# Varying a minibinder along a strand of a CoiA-like protein

The surface covered by this binder consisted of an exposed β-strand edge and a neighbouring patch of largely nonpolar side chains. Such an edge offers backbone hydrogen bonds to any strand that lines up beside it. The target was a competence protein of the CoiA-like family from Pseudomonadota, and the binder was an 84-residue miniprotein. All structures and binding outcomes described here were predicted by a model, not measured.

Target sequence: MPSMEVALVNGARAAPAPGLKGECSLCGRPAQAKCGQIIRWHWAHAGRRHCDPWMENEGPWHRAWKALFPFEWQEVVAHDAKGEKHIADVKRPDGTVIELQNSPMSIEEMESREAFYGERMVWIVNAEKFRSQITIQEALPNPQANFVADLMFVQPTTGPRTNNVIIRGDGRSLMFYRRSDVWPDGKPTYQLHSGQSLGDLVVQNYVGHHLCVWLKPREVWKRAKCLVVFDFGGEAMWAACHSGADRLFCVRRVSKGKLIQSLLDGKEPVLSEKIEPIAPYTDWTNPGAL

Starting binder sequence: MDIDELVMAFVFFLAYKRSVDSATVTVEDDGDVVTVEAVVQTDRGTITIRFTFVRDGDLFRLVRVESSDGTVLDVDMGARVRLN

A model of the two together, with the target as the first chain:
């Protein structure tokens, strides 16, 4: 039976308590208060699956994140103009939806949820399941720095015989050329440079961006248009980003505590902060332990 | 896979074997034959690699790979690629 934090008791949103009888806030089917000694108190929704197909089975990670937010923001029914209804994991009074994603999701479903909840939506993604497939590599300059719009990044992630290439942390694995340096008249010519040649420009424009090598990537999170922040279980979180004219996938370091506090304060998610430069690091195998 | 991706993969395959600082890649397309020349600056000196593709229907087929230092590239001769 699906677990919920909120049900309706006499039409009012309520947490589970002994002896309460509730109803699902979306469909009105019975919800039973489970108030045992061992398992955290919850509402059990009638049936094998939740009436909202976007609701996933709740686990410890999902519950822990949801519990960081006021009860009034948890499991809020949202409507669109067409009368479609869904239960948001977290919805702030200003309308911002925060979705807590623990399981895989199709690109089609992600796009549908973003269209329904709107552009201010935030995805928090449990990345512990694919931590071993991710390496955070060298520092990159702020994608919004003017010179970055001229860069075309080149990665050795393709080859005649390889599906993936592990990028070394010595700069030989990332190269770039400038679009302004290409000579299309006559013979098109590309001037490729080692990523290390950006050197001082990276330092001068550092706001926490790094190359992210992702084996067997979940393409849905590379394509989302709303903010996506990966939780690896530590104080460092990583926001999905793109950089350069070719939109190279990369990640930006985010303080978990500051992100949570900004969300609680009803503010825009804090991603940018004046960070002491984390030594631009070329081979991070534990993204959460910065 | 298109010709640009194939050439870039070969440049990076060489980079995997050597430290590459920079490369100049020139493309010459005469309609039925595309030649790509990569002049690669490595920690062991300059290497020139030339790729020759011929049109094969909607795609191009790799027919020749040359290296100035005799380096043998492990490539699929006859691989068909799409021009970008």
């Amino acid at each position: 039976m699906p677990s919920m934090e909120v049900a309706l008791v006499n039409g009012a949103r309520a947490a589970p308590a002994p002896g309460l009888k509730g109803e699902c806030s979306l469909c009105g089917r019975p919800a039973q208060a489970k108030c045992g000694q061992i398992i955290r108190w919850h509402w059990a929704h009638a049936g094998r699956r939740h009436c909202d197909p976007w609701m996933e089975n709740e686990g410890p990670w999902h519950r822990a994140w949801k519990a960081l937010f006021p009860f009034e923001w948890q499991e809020v029914v949202a409507h669109d103009a067409k009368g479609e209804k869904h239960i948001a994991d977290v919805k702030r009074p200003d309308g911002t939806v925060i979705e807590l994603q623990n399981s895989p999701m199709s690109i089609e479903e992600m796009e549908s949820r973003e269209a329904f909840y709107g552009e201010r939506m935030v995805w928090i993604v449990n990345a512990e399941k694919f931590r071993s497939q991710i390496t955070i590599q060298e520092a990159l300059p702020n994608p919004q720095a003017n010179f970055v719009a001229d860069l075309m990044f080149v990665q050795p992630t393709t080859g005649p015989r390889t599906n993936n290439v592990i990028i070394r942390g010595d700069g030989r694995s990332l190269m770039f050329y400038r679009r302004s340096d290409v000579w299309p008249d006559g013979k098109p010519t590309y001037q490729l440079h080692s990523g290390q040649s950006l050197g001082d420009l990276v330092v001068q424009n550092y706001v926490g961006h790094h190359l992210c090598v992702w084996l067997k990537p979940r393409e849905v999170w590379k394509r989302a248009k709303c903010l996506v922040v990966f939780d690896f279980g530590g104080e460092a979180m990583w926001a999905a980003c793109h950089s350069g004219a070719d939109r190279l996938f990369c990640v930006r370091r985010v303080s978990k505590g500051k992100l949570i506090q900004s969300l609680l304060d009803g503010k825009e998610p804090v991603l940018s902060e004046k960070i002491e430069p984390i030594a631009p690091y070329t081979d991070w195998t534990n993204p959460g332990a910065l | 896979m298109d010709i640009d991706e194939l050439v870039m993969a070969f440049v990076f395959f060489l980079a995997y074997k050597r430290s590459v600082d920079s490369a100049t890649v020139t493309v010459e397309d005469d309609g039925d034959v595309v030649t790509v020349e990569a002049v690669v600056q490595t920690d062991r000196g300059t290497i020139t690699i030339r790729f020759t593709f011929v049109r094969d229907g909607d795609l191009f087929r790799l027919v020749r790979v040359e290296s100035s230092d005799g380096t043998v590239l492990d490539v699929d001769m006859g691989a068909r690629v799409r021009l970008n």

At the start, the binder's first strand paired with that edge: the backbones of Asp21, Ala23, Val25 and Val27 bonded to those of target Ser194, Leu192, Tyr190 and Pro188, respectively. From the binder's first helix, Met8 rested on target Val154 and Phe12 on target Pro156. Each step was made from, and compared with, the current lead, meaning the best design up to that point.

## 1. Ala23 to Val and Thr26 to Glu

Changing Ala23 to Val and Thr26 to Glu, both in the binder's first strand, made predicted binding far weaker. Ala23 had lain against target Leu192, while Thr26 had touched target Lys187 and hydrogen-bonded to Thr189. The variant could not be placed reliably on the target, and this step could not apportion the blame. Both mutations were dropped.

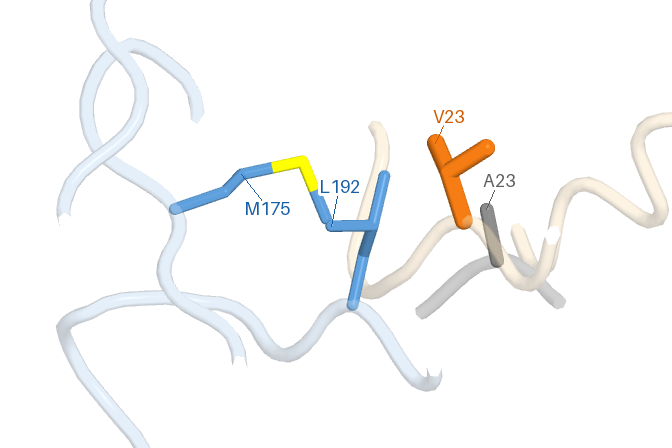
Ala23 to Val is overlaid on the earlier pose, with the old side chain gray, the new one orange, and target Met175 and Leu192 blue. Only one of the repeated predictions is pictured each time, with dashes for its possible hydrogen bonds; the discussion ignores those that don't recur across predictions.

## 2. Met8 to Val

Met8 to Val, in the first helix, left predicted binding about the same. The shorter side chain lost methionine's contact with target Val154, and the binder settled differently, suggesting that this contact was dispensable in the starting design. Met8 stayed.

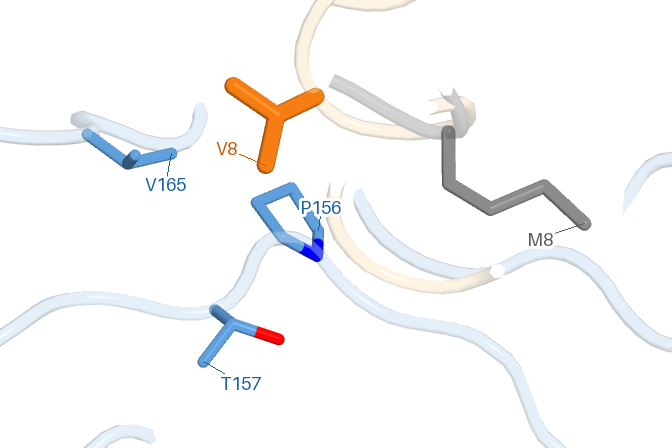
Met8 to Val appears near target Pro156, Thr157 and Val165, with the old binder superimposed on the new pose.

## 3. Phe60 to Tyr

The predicted effect of Phe60 to Tyr, in the fourth strand, was neutral. Although the binder moved, neither ring kept in contact with the target, so the added hydroxyl had no partner there. The mutation was not kept.

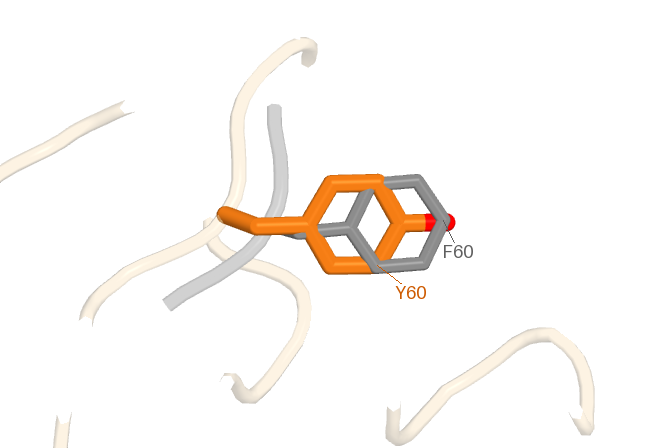
Phe60 to Tyr is shown with no target residue near enough to draw.

## 4. Phe10 to Gln

Phe10 to Gln, in the first helix, was expected to enhance affinity, and this variant became the current lead. Neither residue had a lasting contact with the target. However, the binder repositioned, and its Met8 gained contacts with target Tyr177 and Tyr190. The benefit was probably indirect: exchanging a bulky ring for a flexible polar group may have let the helix seat its methionine against those aromatic rings.

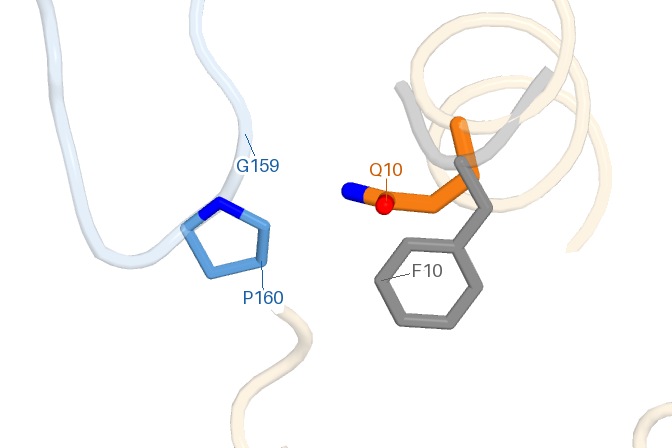
Phe10 to Gln is shown beside target Gly159 and Pro160.

## 5. Val25 to Trp

With Val25 changed to Trp in the first strand, the design was far less likely to bind, by the model. Tryptophan preserved the backbone bond and packing with target Tyr190 and also reached Leu192, while binder Val11 gained target Met175. Yet binder Thr24 lost its hydrogen bond and packing with target Gln191, and binder Thr26 lost target Lys187. The large indole may have fitted only at its neighbours' expense. Valine was retained.

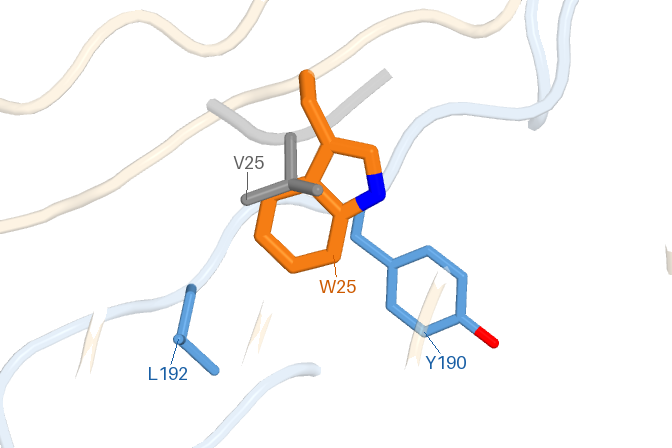
Val25 to Trp is drawn with target Tyr190 and Leu192.

## 6. Ser19 to Tyr and Val25 to Met

Together, Ser19 to Tyr in a loop and Val25 to Met in the first strand were expected to reduce affinity. Either residue at position 19 only grazed target Arg172, and Met25 kept valine's interactions with target Tyr190. Elsewhere, binder Tyr16 gained a hydrogen bond to the backbone of target Arg168, but binder Phe12 parted from target Met175. That lost nonpolar contact may have mattered, though neither mutation could be singled out. Both were discarded.

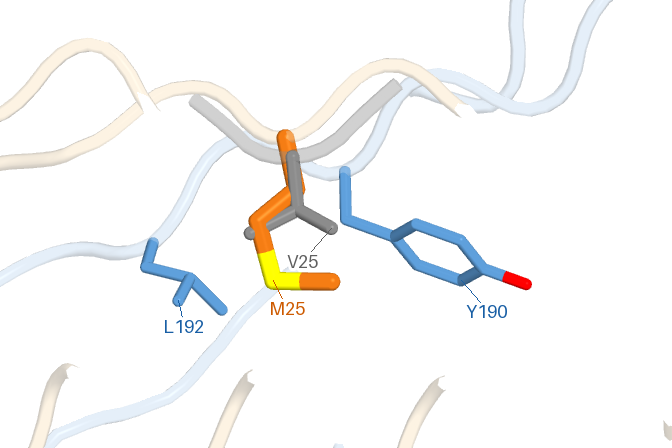
Val25 to Met is seen alongside target Tyr190 and Leu192.

## 7. Arg80 to Ile

Arg80 to Ile, in the fifth strand, made no appreciable difference to predicted binding. Both side chains lay away from the target, which probably explains why removing a charge mattered so little. The current lead stood.

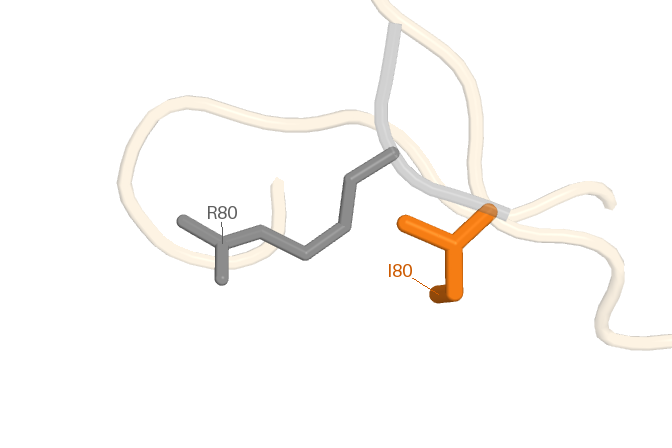
Arg80 to Ile appears without target residues, as none lay close enough.

## 8. Glu28 to Asp

Predicted binding was stronger after Glu28 to Asp, in the first strand, and the mutation joined Gln10 in the current lead. Both acids lay against target Lys187 and formed a salt bridge with it. Aspartate is one methylene shorter and may give up less freedom when held in place, but the unchanged contacts did not explain the gain.

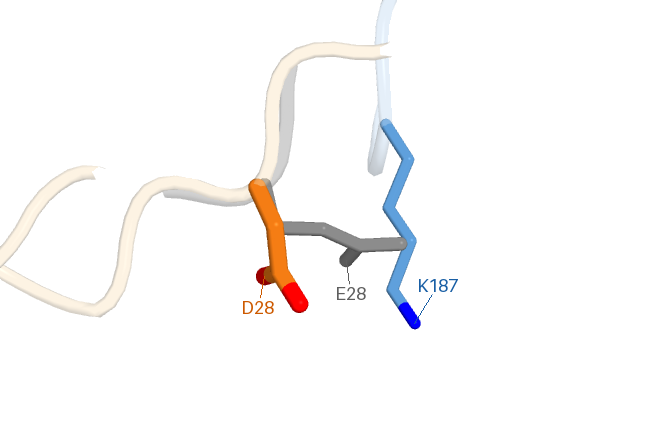
Glu28 to Asp is shown next to target Lys187.

## 9. Phe13 to Glu

Changing Phe13 to Glu in the first helix left the design about as likely to bind, by the model. The ring had leaned on target Val165, whereas glutamate lay against target Arg161. Binder Tyr16 also met target Arg168, and the backbone of binder Asp74 hydrogen-bonded to Arg161. These gains apparently only balanced the lost nonpolar contact, and the variant was set aside.

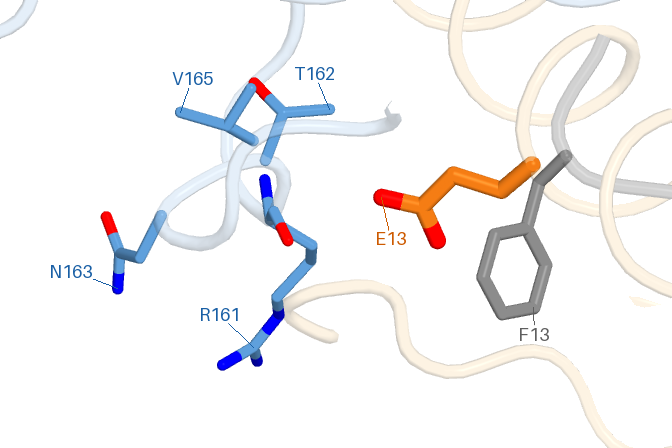
Phe13 to Glu is pictured among target Arg161, Thr162, Asn163 and Val165.

## 10. Val25 to Trp

Val25 to Trp, now made with Asp28 present, had a strongly negative predicted effect. Valine had bonded to the backbone of target Tyr190 and nestled against Tyr190 and Leu192. With tryptophan, the model found no dependable arrangement of the complex. As in step 5, excess bulk on the pairing strand was a plausible cause, and Val25 remained.

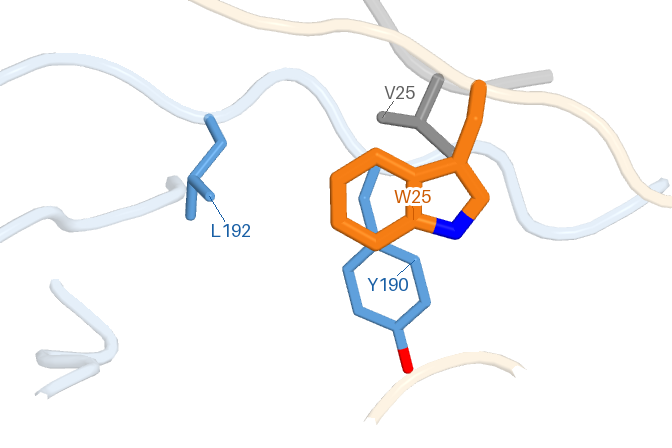
Target Tyr190 and Leu192 accompany this view of Val25 to Trp.

## 11. Met8 to Phe

Met8 to Phe was expected to leave affinity essentially unchanged. From the first helix, the ring touched the same target residues as methionine: Val154, Tyr177, Tyr190 and Leu192. Binder Tyr16 gained target Arg168, while binder Asp4 lost its hydrogen bond to target Tyr190. The patch seemed to accept either hydrophobic shape, and methionine was kept.

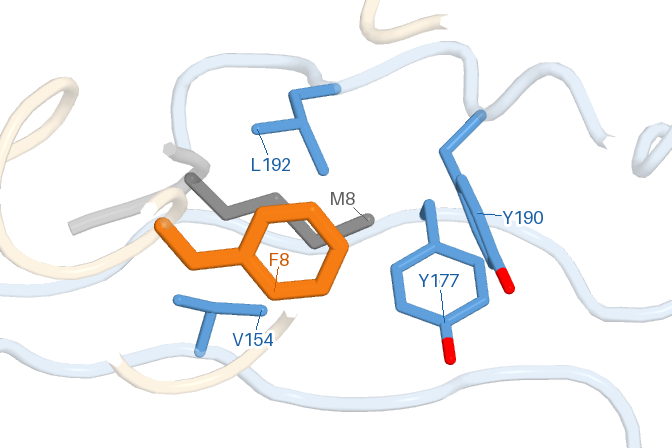
Met8 to Phe is shown amid target Val154, Tyr177, Tyr190 and Leu192.

## 12. Thr26 to Glu

On its own, Thr26 to Glu made predicted binding much weaker, and it was rejected. Threonine had hydrogen-bonded to target Thr189, whereas the glutamate variant had no trustworthy placement, even with the positive target Lys187 nearby. Threonine's β-branched shape favors strands, so its loss may have unsettled the pairing. This mutation could have accounted for step 1, leaving the effect of Val23 unknown.

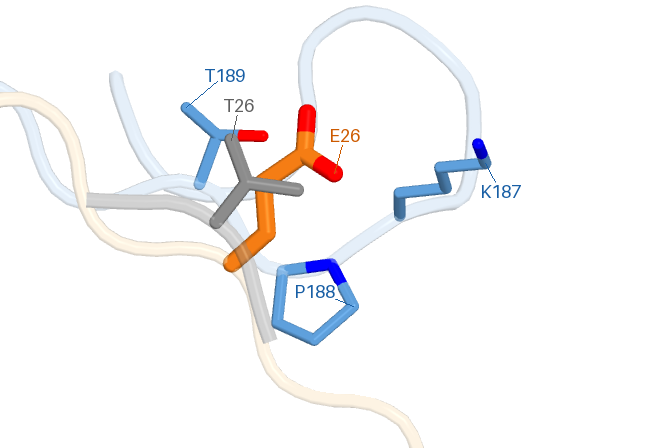
Thr26 to Glu is drawn beside target Lys187, Pro188 and Thr189.

## 13. Tyr16 to Glu

Predicted affinity held steady when Tyr16, in the first helix, was changed to Glu. Tyrosine had touched target Val165, while glutamate lay along target Arg168 and formed a salt bridge with it. Exposed ion pairs compete with water, which may be why the exchange brought no advantage. It was not carried forward.

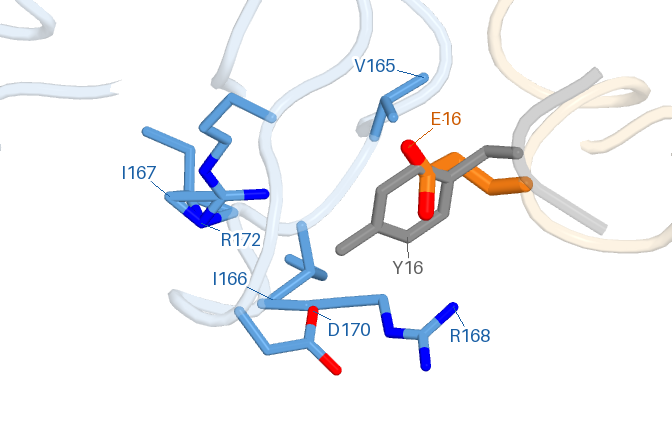
Tyr16 to Glu appears with nearby target residues, including Val165, Arg168, Asp170 and Arg172.

## 14. Lys17 to Met

Lys17 to Met, also in the first helix, had a negative predicted effect. Neither side chain engaged the target consistently, and binder Gln10 even gained a contact with target Pro160. The contacts therefore gave no reason for the decline. Lysine stayed.

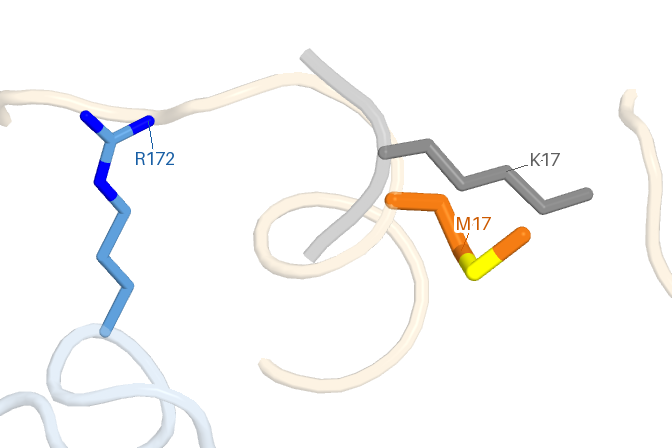
Lys17 to Met is shown near target Arg172.

## 15. Met1 to Glu

Met1 to Glu, at the binder's amino terminus, neither strengthened nor weakened predicted binding appreciably. Methionine's contact with target Pro160 vanished without replacement, suggesting that it had contributed little. The current lead was unchanged.

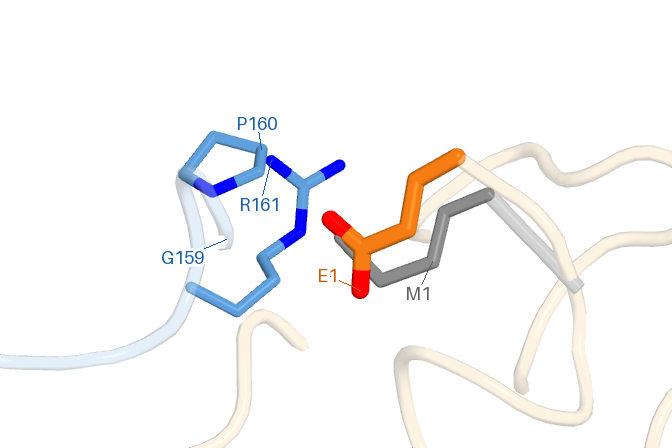
Met1 to Glu is seen with target Gly159, Pro160 and Arg161.

## 16. Phe13 to Glu and Ala15 to Ser

Combining Phe13 to Glu with Ala15 to Ser in the first helix made the design more likely to bind, by the model, and both mutations were kept. Where Phe13 had touched target Val165, Glu13 lay against target Pro156 and hydrogen-bonded to both the backbone and side chain of Thr157, suitable donors for a carboxylate. Ala15 had brushed target Ser173 and Met175, and Ser15 only skimmed target Arg172.

The binder also moved, bringing its Met1 to target Thr157 and its Ala9 to target Pro156. Binder Thr26 lost its hydrogen bond to target Thr189 and binder Asp28 its salt bridge to target Lys187, so neither interaction appeared essential. Because Glu13 alone had been neutral in step 9, the gain seemed to require Ser15, either by itself or in partnership with Glu13.

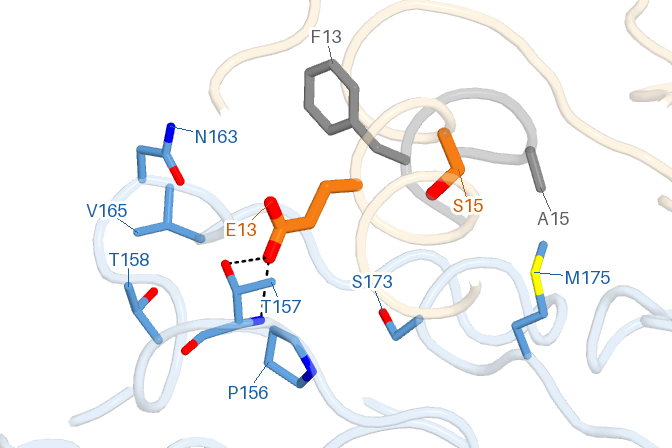
Phe13 to Glu and Ala15 to Ser are shown with target residues including Pro156, Thr157, Val165, Ser173 and Met175.

## The resulting design and what the target favored

The best design overall came from step 16 and carried Gln10, Glu13, Ser15 and Asp28. Its predicted binding was far stronger than that of the starting binder, and its interface was modelled with confidence.

Final binder sequence: MDIDELVMAQVFELSYKRSVDSATVTVDDDGDVVTVEAVVQTDRGTITIRFTFVRDGDLFRLVRVESSDGTVLDVDMGARVRLN

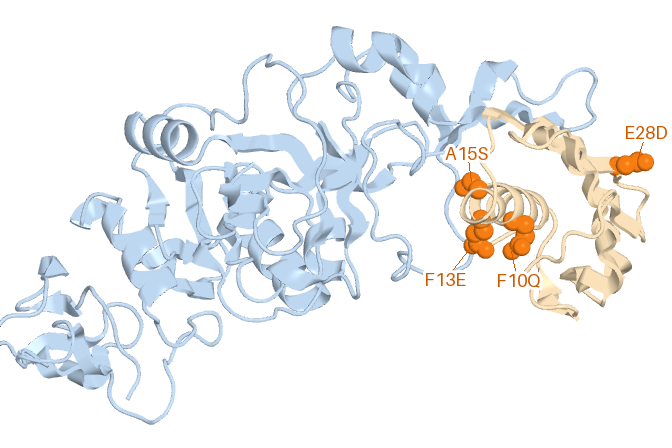
The whole final complex shows the target in pale blue, the binder in pale orange, and side chains that differ from the start as orange spheres.

The predictions favored a binder strand whose backbone, at positions 21, 23, 25 and 27, paired with the target edge from Ser194 to Pro188. Compact side chains suited it: Ala23 and Val25 against the target's nonpolar groups, Thr24 bonding to target Gln191, and Thr26 and the short acid Asp28 beside target Lys187.

They also favored a helix that covered the adjoining patch with hydrophobic residues. Methionine or phenylalanine served at position 8, with Val11 on target Leu192 and Phe12 spanning target Val154, Pro156 and Ser173 to Met175. Around these, the model preferred polar Gln10 and the combination of Glu13 with Ser15, while substitutions at the distant positions 60 and 80 offered nothing.

The predictions argued against methionine at binder position 17 and the pair of Tyr19 and Met25. Most strongly, they disfavored tryptophan at 25 and glutamate at 26, both larger replacements for β-branched residues on the pairing strand.